A phenylalanine near the N-terminus of the target, the regulatory protein ArsR from Bacillota, meets both helices of an 81-residue minibinder. Around it lies a largely helical site with several leucines, isoleucines and lysines. The structures here are computed, and so is every outcome drawn from them; nothing is measured.

Target sequence: MDAVKIFKALGNETRLNILLWLKDPKKNFDPQIHLSVMDDFPGGVCVGSIRKTAGLSQSTISGFLSILEDAQLIESRNIGQYTYYRRNEETIKEISKWIKIELEV

Starting binder: SRPRTPAERAADRAIEAAAFRSFDRHRDVLDRLQRALRADGGDPGGASPPTRAERRAERRALREHMKLTLKVIDILLRPPD

The two are predicted to dock like this:
């Protein structure tokens, strides 16, 4: 867990929105029809769906997803010809604990 | 867990916007944080060291940014509506 990467990743409105959308994928994205229960990647959302919801170019969304993944805030899996992303809940919990320790709270 | 009210959602959005503005204002502080967390204290920088007032301001800005970030993390960890 790299705290500075996390702080920097959260410093963009669209990247923060992606994390908020991935918090409730069924509410925020179209059904992920190519992701079966057998793939064991619940909550995964394909790049195309994230791009559609954000209303941005493929290259811009790919860059934002790369920054979030490098900070370990999201994780990916290739399933068939699609790449799926979901939140890395362990990282989000870890940074919460880290900040509390640093603030002595 | 009950659905959030419009007022609660608006409060969450205000926290998110404040976090974004804090990052924009404190970019240099975040870069110094990165150096502090990675270096063993041996940054040969070369320029003059920060003054006492500059160090106090940096610590305040960093703490304020961390407090605001923690509020954003709480929003991220809250169950979906």
């Amino acid at each position: 867990m790299d705290a500075v990467k996390i702080f920097k990743a959260l410093g963009n409105e669209t990247r923060l929105n992606i994390l908020l959308w991935l918090k409730d994928p069924k509410k925020n994205f179209d059904p992920q029809i190519h992701l079966s229960v057998m793939d064991d990647f619940p909550g995964g959302v394909c790049v195309g769906s994230i791009r559609k919801t954000a209303g941005l170019s493929q290259s811009t969304i790919s860059g934002f997803l790369s920054i979030l993944e490098d900070a370990q805030l999201i994780e990916s899996r290739n399933i068939g010809q699609y790449t799926y992303y979901r939140r890395n809940e362990e990282t989000i919990k870890e940074i919460s604990k880290w900040i509390k320790i640093e603030l002595e709270v | 867990s009950r659905p959030r009210t419009p007022a609660e959602r608006a409060a969450d959005r205000a926290i998110e916007a404040a976090a974004f503005r804090s990052f924009d204002r404190h970019r240099d502080v975040l870069d110094r944080l990165q150096r502090a967390l990675r270096a063993d204290g041996g940054d040969p920088g070369g320029a003059s060291p920060p003054t006492r007032a500059e160090r106090r301001a940096e610590r305040r800005a960093l703490r304020e940014h961390m407090k605001l970030t923690l509020k954003v993390i709480d929003i991220l960890l809250r169950p979906p509506d």

Each variant makes one substitution in the best design so far and is compared with that design.

## Variant 1: V72W

Binder Val72, in helix 2, rests against target Leu16. What happens when a much larger tryptophan takes its place?

Result: Predicted affinity is about the same, and valine stays. The indole reaches target Leu10, Leu16, Leu19 and Leu20, but binder Glu16 loses contact with target Leu16, and binder Phe23 with target Lys8. The gains and losses may cancel.

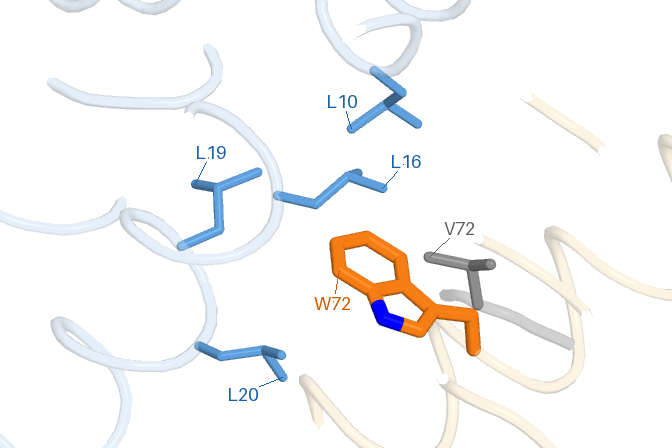
V72W, with the old side chain in gray, the new one in orange, and target Leu10, Leu16, Leu19 and Leu20 in blue. Each close-up shows one of several predicted models, with close polar atoms joined by dashes; the discussion ignores those that don't recur across predictions.

## Variant 2: K67W

Lys67 in binder helix 2 lies against target Leu103. How does tryptophan fare here?

Result: Predicted binding hardly changes, so lysine is retained. Trp67 keeps the Leu103 contact and adds target Val105. That residue ends the chain and may be too mobile to offer much.

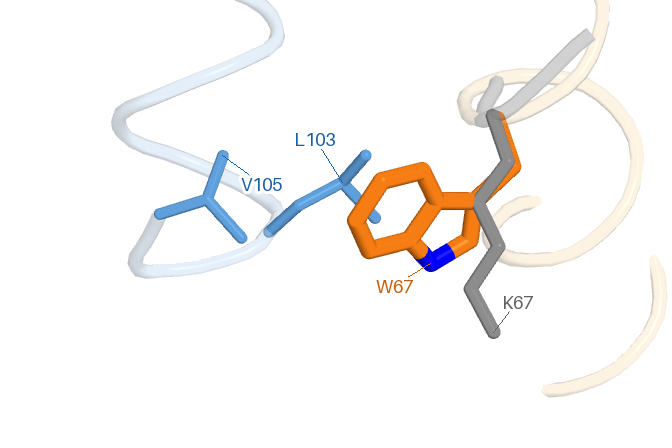
K67W beside target Leu103 and Val105.

## Variant 3: H65Y

Binder His65, in helix 2, only grazes target Phe7. Does tyrosine make a difference?

Result: The variant is predicted to bind about as well, and it is set aside. Tyr65 packs against Phe7 and hydrogen-bonds to its backbone. The contacts do not explain why this brings no gain.

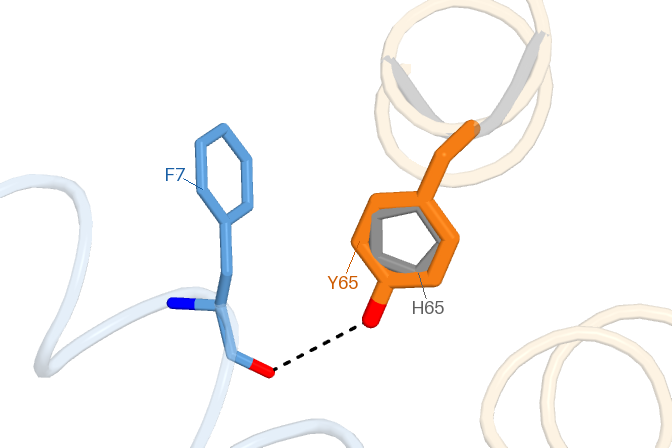
H65Y next to target Phe7.

## Variant 4: Q34E

Gln34 in binder helix 1 touches target Val4 and hydrogen-bonds to target Lys8. What follows from changing it to glutamate?

Result: The substitution is predicted to strengthen binding and is carried forward. Glu34 still touches Val4 and now forms a salt bridge with Lys8. Glutamate has nearly the shape of glutamine but carries a negative charge, so the likely benefit is a firmer hold on the lysine without loss of packing.

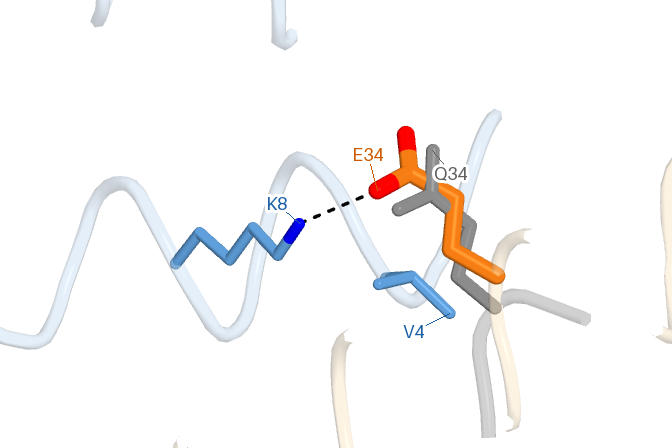
Q34E with target Val4 and Lys8.

## Variant 5: M66Y

Binder Met66, in helix 2, sits among target Phe7, Trp98, Glu102 and Leu103. What does swapping its flexible chain for a tyrosine ring do?

Result: Predicted affinity holds roughly steady, and methionine remains. Tyr66 meets the same target residues, which suggests that this mostly nonpolar patch has room for a ring but gains nothing from it.

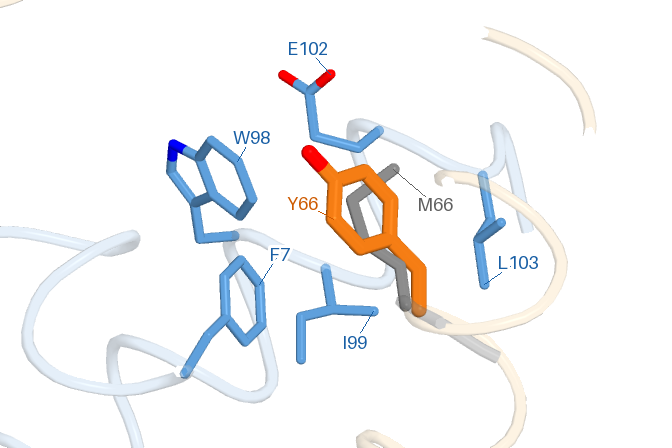
M66Y among target Phe7, Trp98, Ile99, Glu102 and Leu103.

## Variant 6: F23V

In the best design so far, Phe23 of binder helix 1 covers target Phe7, Lys8 and Gly11. How does a smaller valine compare?

Result: There is little change in predicted binding, and the substitution is not kept. Val23 touches only Gly11. Elsewhere, binder Leu30 gains contact with target Phe7, while binder Arg38 loses its salt bridge to target Asp2. The leucine may partly make up for the missing ring.

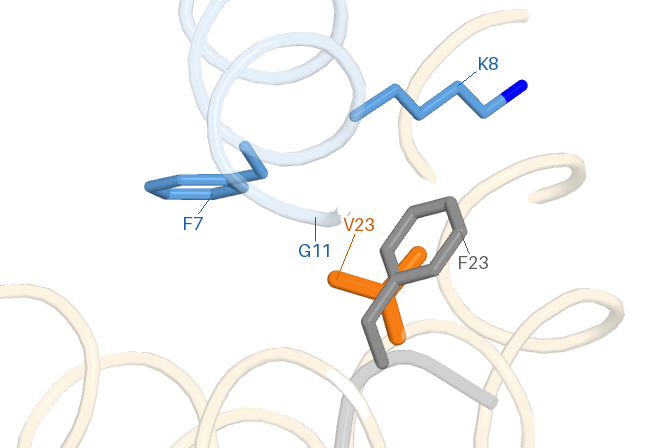
F23V facing target Phe7, Lys8 and Gly11.

## Variant 7: F20N

Binder Phe20, in helix 1, lies across target Gly11, Asn12, Glu13 and Leu16, where a short loop joins two helices. What is the effect of asparagine here?

Result: Predicted affinity decreases, so phenylalanine stays. Asn20 hydrogen-bonds to the backbone of target Asn12, but the ring's packing is gone. A small polar group, which must give up water to make that bond, probably cannot replace the broad surface that phenylalanine buries.

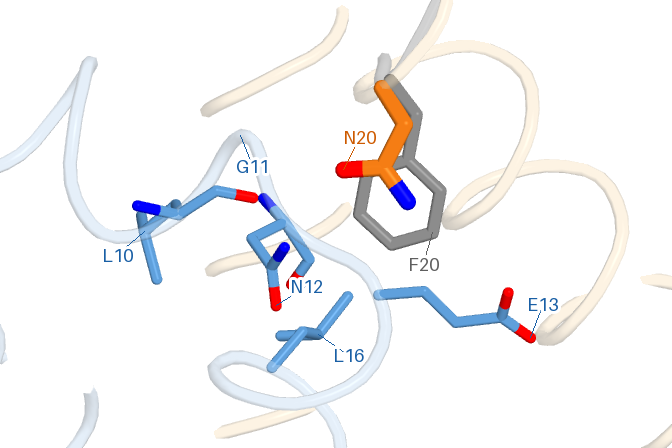
F20N with target Leu10, Gly11, Asn12, Glu13 and Leu16.

## Variant 8: R38N

Arg38 in binder helix 1 forms a salt bridge with target Asp2. What happens with an uncharged asparagine?

Result: Predicted binding is essentially unchanged, and arginine is retained. Asn38 makes no lasting contact with the target. The bridge seems to be worth little, perhaps because it lies near the target's chain end, where water can compete for both charges.

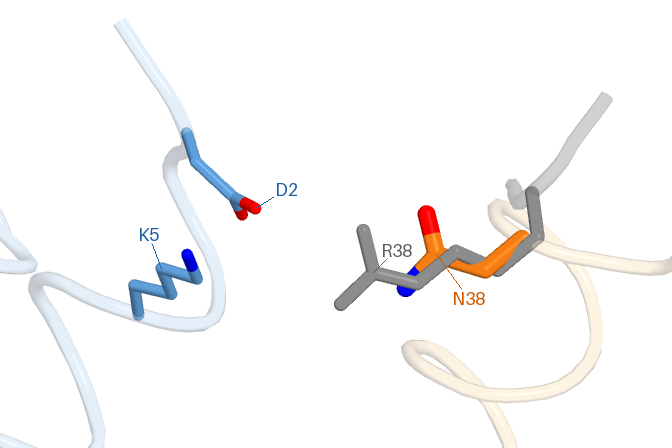
R38N near target Asp2 and Lys5.

## Variant 9: R78Y

Binder Arg78, in the loop after helix 2, makes a backbone hydrogen bond to target Lys23. Does changing its side chain to tyrosine matter?

Result: This variant is predicted to weaken binding and is dropped. Tyr78 has no stable target contact. Binder Ile75 also loses its backbone hydrogen bond to Lys23, and binder Pro80 comes away from target Asp24. The substitution probably shifts the whole tail, which would explain how a side chain affects bonds made by backbone.

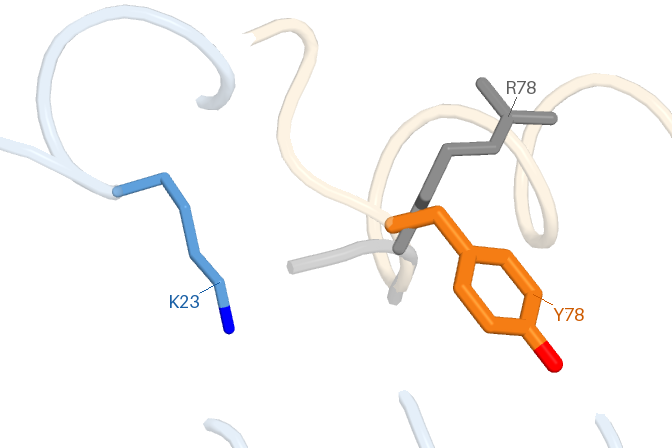
R78Y beside target Lys23.

## Variant 10: E34W

Binder Glu34, in helix 1, touches target Val4 and pairs with the charge of target Lys8. How does tryptophan compare?

Result: The two are about level in predicted affinity, so glutamate stays. Trp34 lies against target Val4, Phe7 and Lys8, while binder Leu33 loses target Val4 and binder Met66 loses target Trp98. Wider packing apparently offsets the missing salt bridge, so charge may be just one way to engage this spot.

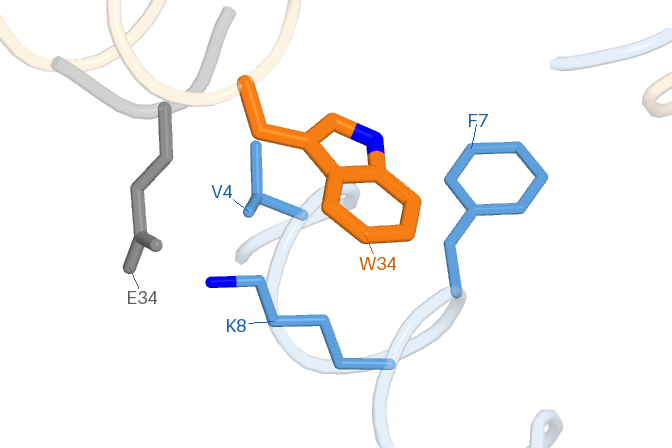
E34W with target Val4, Phe7 and Lys8.

## Variant 11: A19H

Ala19 in binder helix 1 has no consistent contact with the target. What does histidine do in its place?

Result: Predicted affinity increases greatly, and A19H joins Q34E in the best design so far. His19 reaches target Leu10. Binder Leu30 also gains packing against target Phe7, and binder Glu34 against target Lys8, although binder Arg38 loses its bridge to target Asp2. The ring plausibly fills space that alanine leaves empty and helps seat helix 1. Touching Leu10 cannot be the whole explanation, since V72W does so without a gain.

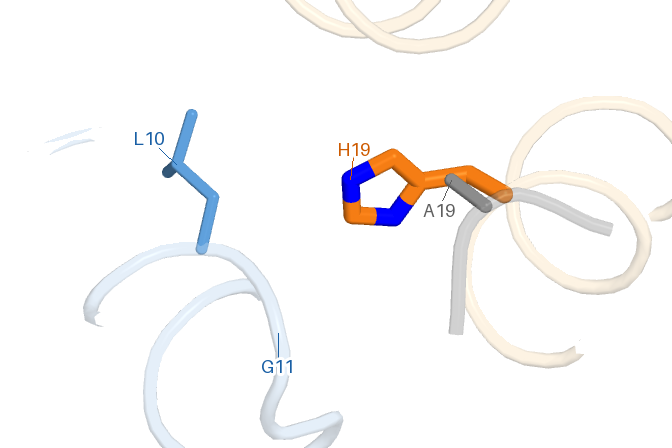
A19H next to target Leu10 and Gly11.

## Variant 12: M66L

Met66 in binder helix 2 still contacts target Phe7, Trp98, Glu102 and Leu103. How does a branched leucine fare?

Result: Predicted binding stays much as it is, and methionine is kept. Leu66 touches target Phe7, Ile99 and Leu103. Binder Arg63 loses a hydrogen bond to the backbone of target Glu102, and binder Glu34 loses its packing against target Lys8. Together with M66Y, this suggests that the patch accepts sizeable hydrophobic side chains of several shapes.

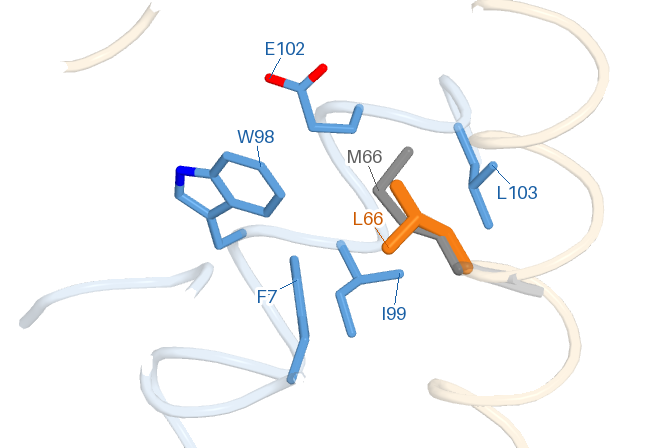
M66L among target Phe7, Trp98, Ile99, Glu102 and Leu103.

## Variant 13: S48P

Binder Ser48 lies in the loop between the helices and makes no regular target contact. What comes of replacing it with proline?

Result: No appreciable shift in predicted affinity appears, and serine stays. Pro48 is also clear of the target. Proline restricts the backbone, but any stiffening here seems not to reach the interface.

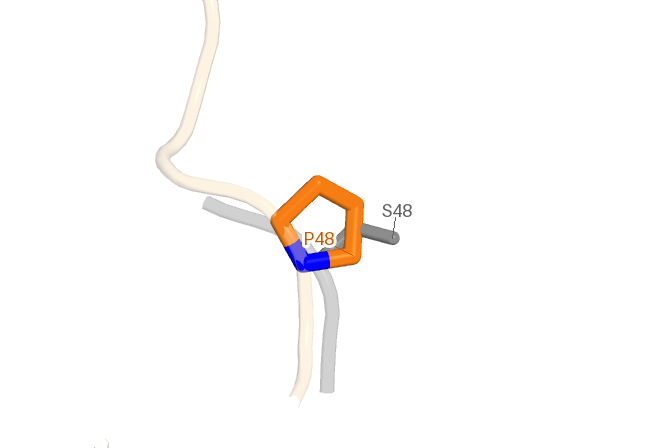
S48P, with no target residue close enough to be drawn.

## Variant 14: A17D

Ala17 in binder helix 1 does not engage the target. Does a negatively charged aspartate alter the outcome?

Result: The variant is predicted to bind much the same and is not adopted. Asp17 finds no target partner, so its charge probably just faces solvent.

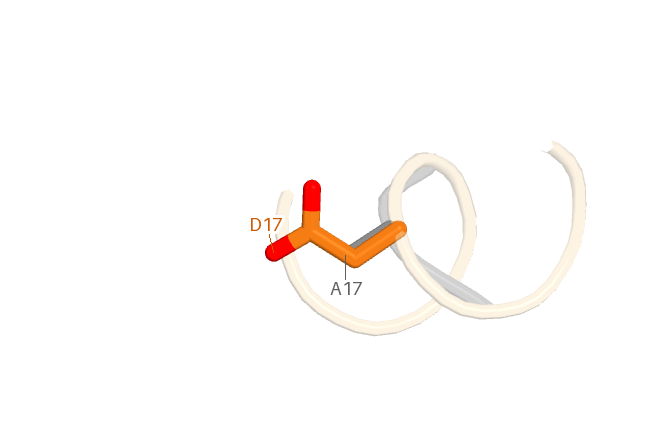
A17D, with no target residue near enough to show.

## Variant 15: A47E

Binder Ala47, in the connecting loop, sits away from the target. What is the effect of glutamate?

Result: Predicted affinity is again about level, and alanine remains. Despite its length, Glu47 makes no target contact and is likely too distant to pair with a positive charge there.

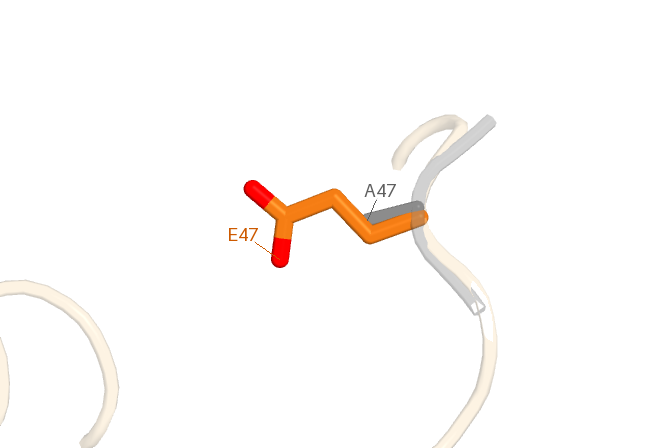
A47E, with no target residue within drawing distance.

## Variant 16: G46S

Gly46, in the same binder loop, has no target partner. What happens when it becomes serine?

Result: The substitution leaves predicted binding about where it is, and glycine is kept. Ser46 also stays off the target. The interface apparently does not depend on glycine's extra backbone freedom here.

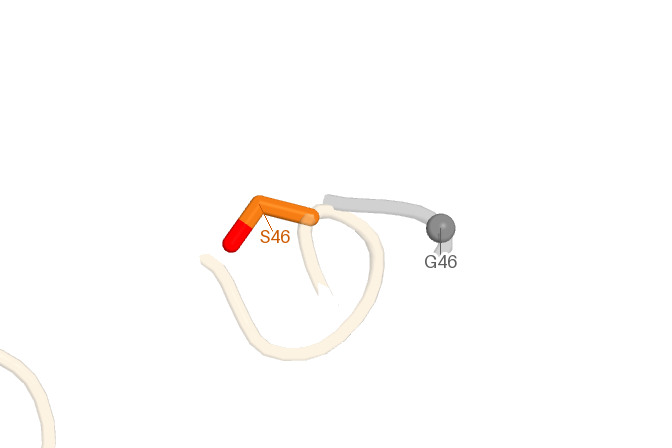
G46S, with no target residue close enough to appear.

## Variant 17: L76V

Leu76 in binder helix 2 nestles against target Leu16, Leu19 and Leu20 and makes a backbone hydrogen bond to target Arg87. How does the shorter valine compare?

Result: Predicted affinity is similar, so leucine stays. Val76 leaves those leucines but touches target Ile92, keeps the bond to Arg87 and adds a backbone hydrogen bond to target Lys23. The new contacts may compensate for the lost ones.

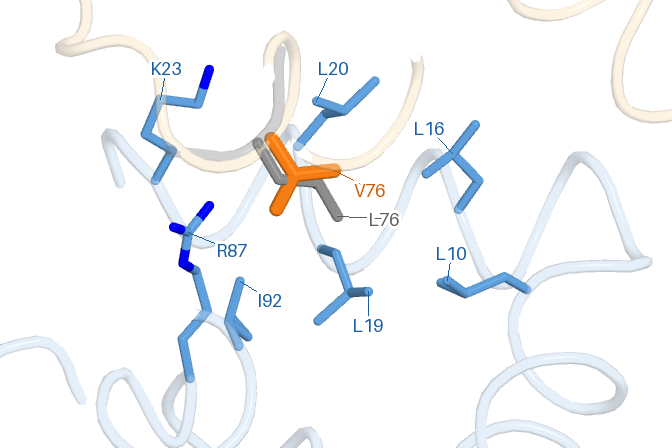
L76V with target Leu10, Leu16, Leu19, Leu20, Lys23, Arg87 and Ile92.

## The best design

The best design overall is A19H/Q34E. It is predicted to bind far more strongly than the starting binder, and its interface is modelled with confidence.

Final binder: SRPRTPAERAADRAIEAAHFRSFDRHRDVLDRLERALRADGGDPGGASPPTRAERRAERRALREHMKLTLKVIDILLRPPD

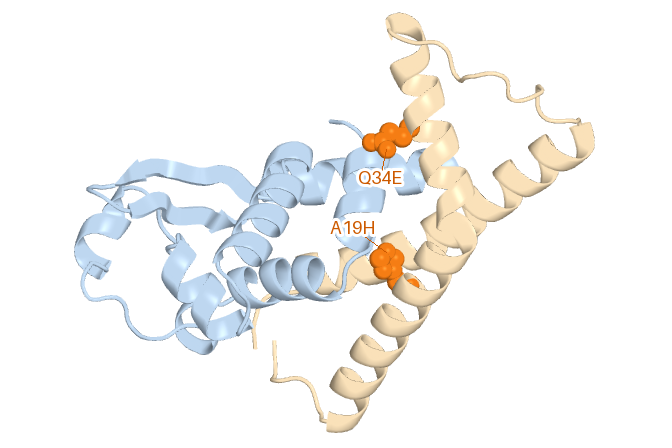
The final complex, with the target in pale blue, the binder in pale orange and the A19H/Q34E side chains as orange spheres.

## What this target wants

On binder helix 1, the predictions favor rings at positions 19 and 20: histidine against target Leu10, and phenylalanine across target Gly11, Asn12, Glu13 and Leu16. Further along, binder Asp31 and Glu34 form salt bridges with target Lys8, while binder Leu30 and Leu33 cover target Phe7 and Val4. Glutamate is preferred to glutamine at position 34, although tryptophan does about as well as glutamate.

Binder helix 2 supplies a long, mostly nonpolar face. Its Met66 and Thr69 meet target Phe7 and, with binder Leu70, Ile73 and Leu77, line the target's C-terminal helix. Binder Val72 and Leu76 cover the leucine patch around target Leu16. Hydrophobic alternatives are tolerated at positions 66, 72 and 76, but none of those tried raises predicted affinity. Beyond this face, binder Ile75, Leu76 and Arg78 make backbone hydrogen bonds to target Lys23 and Arg87.

The predictions argue against trading the binder's Phe20 ring for a small polar side chain such as asparagine, and against disturbing the tail, as tyrosine at position 78 appears to do. The substitutions tried in the connecting loop make little difference, and extra contacts at positions 65, 67 and 72 are not enough by themselves to strengthen predicted binding.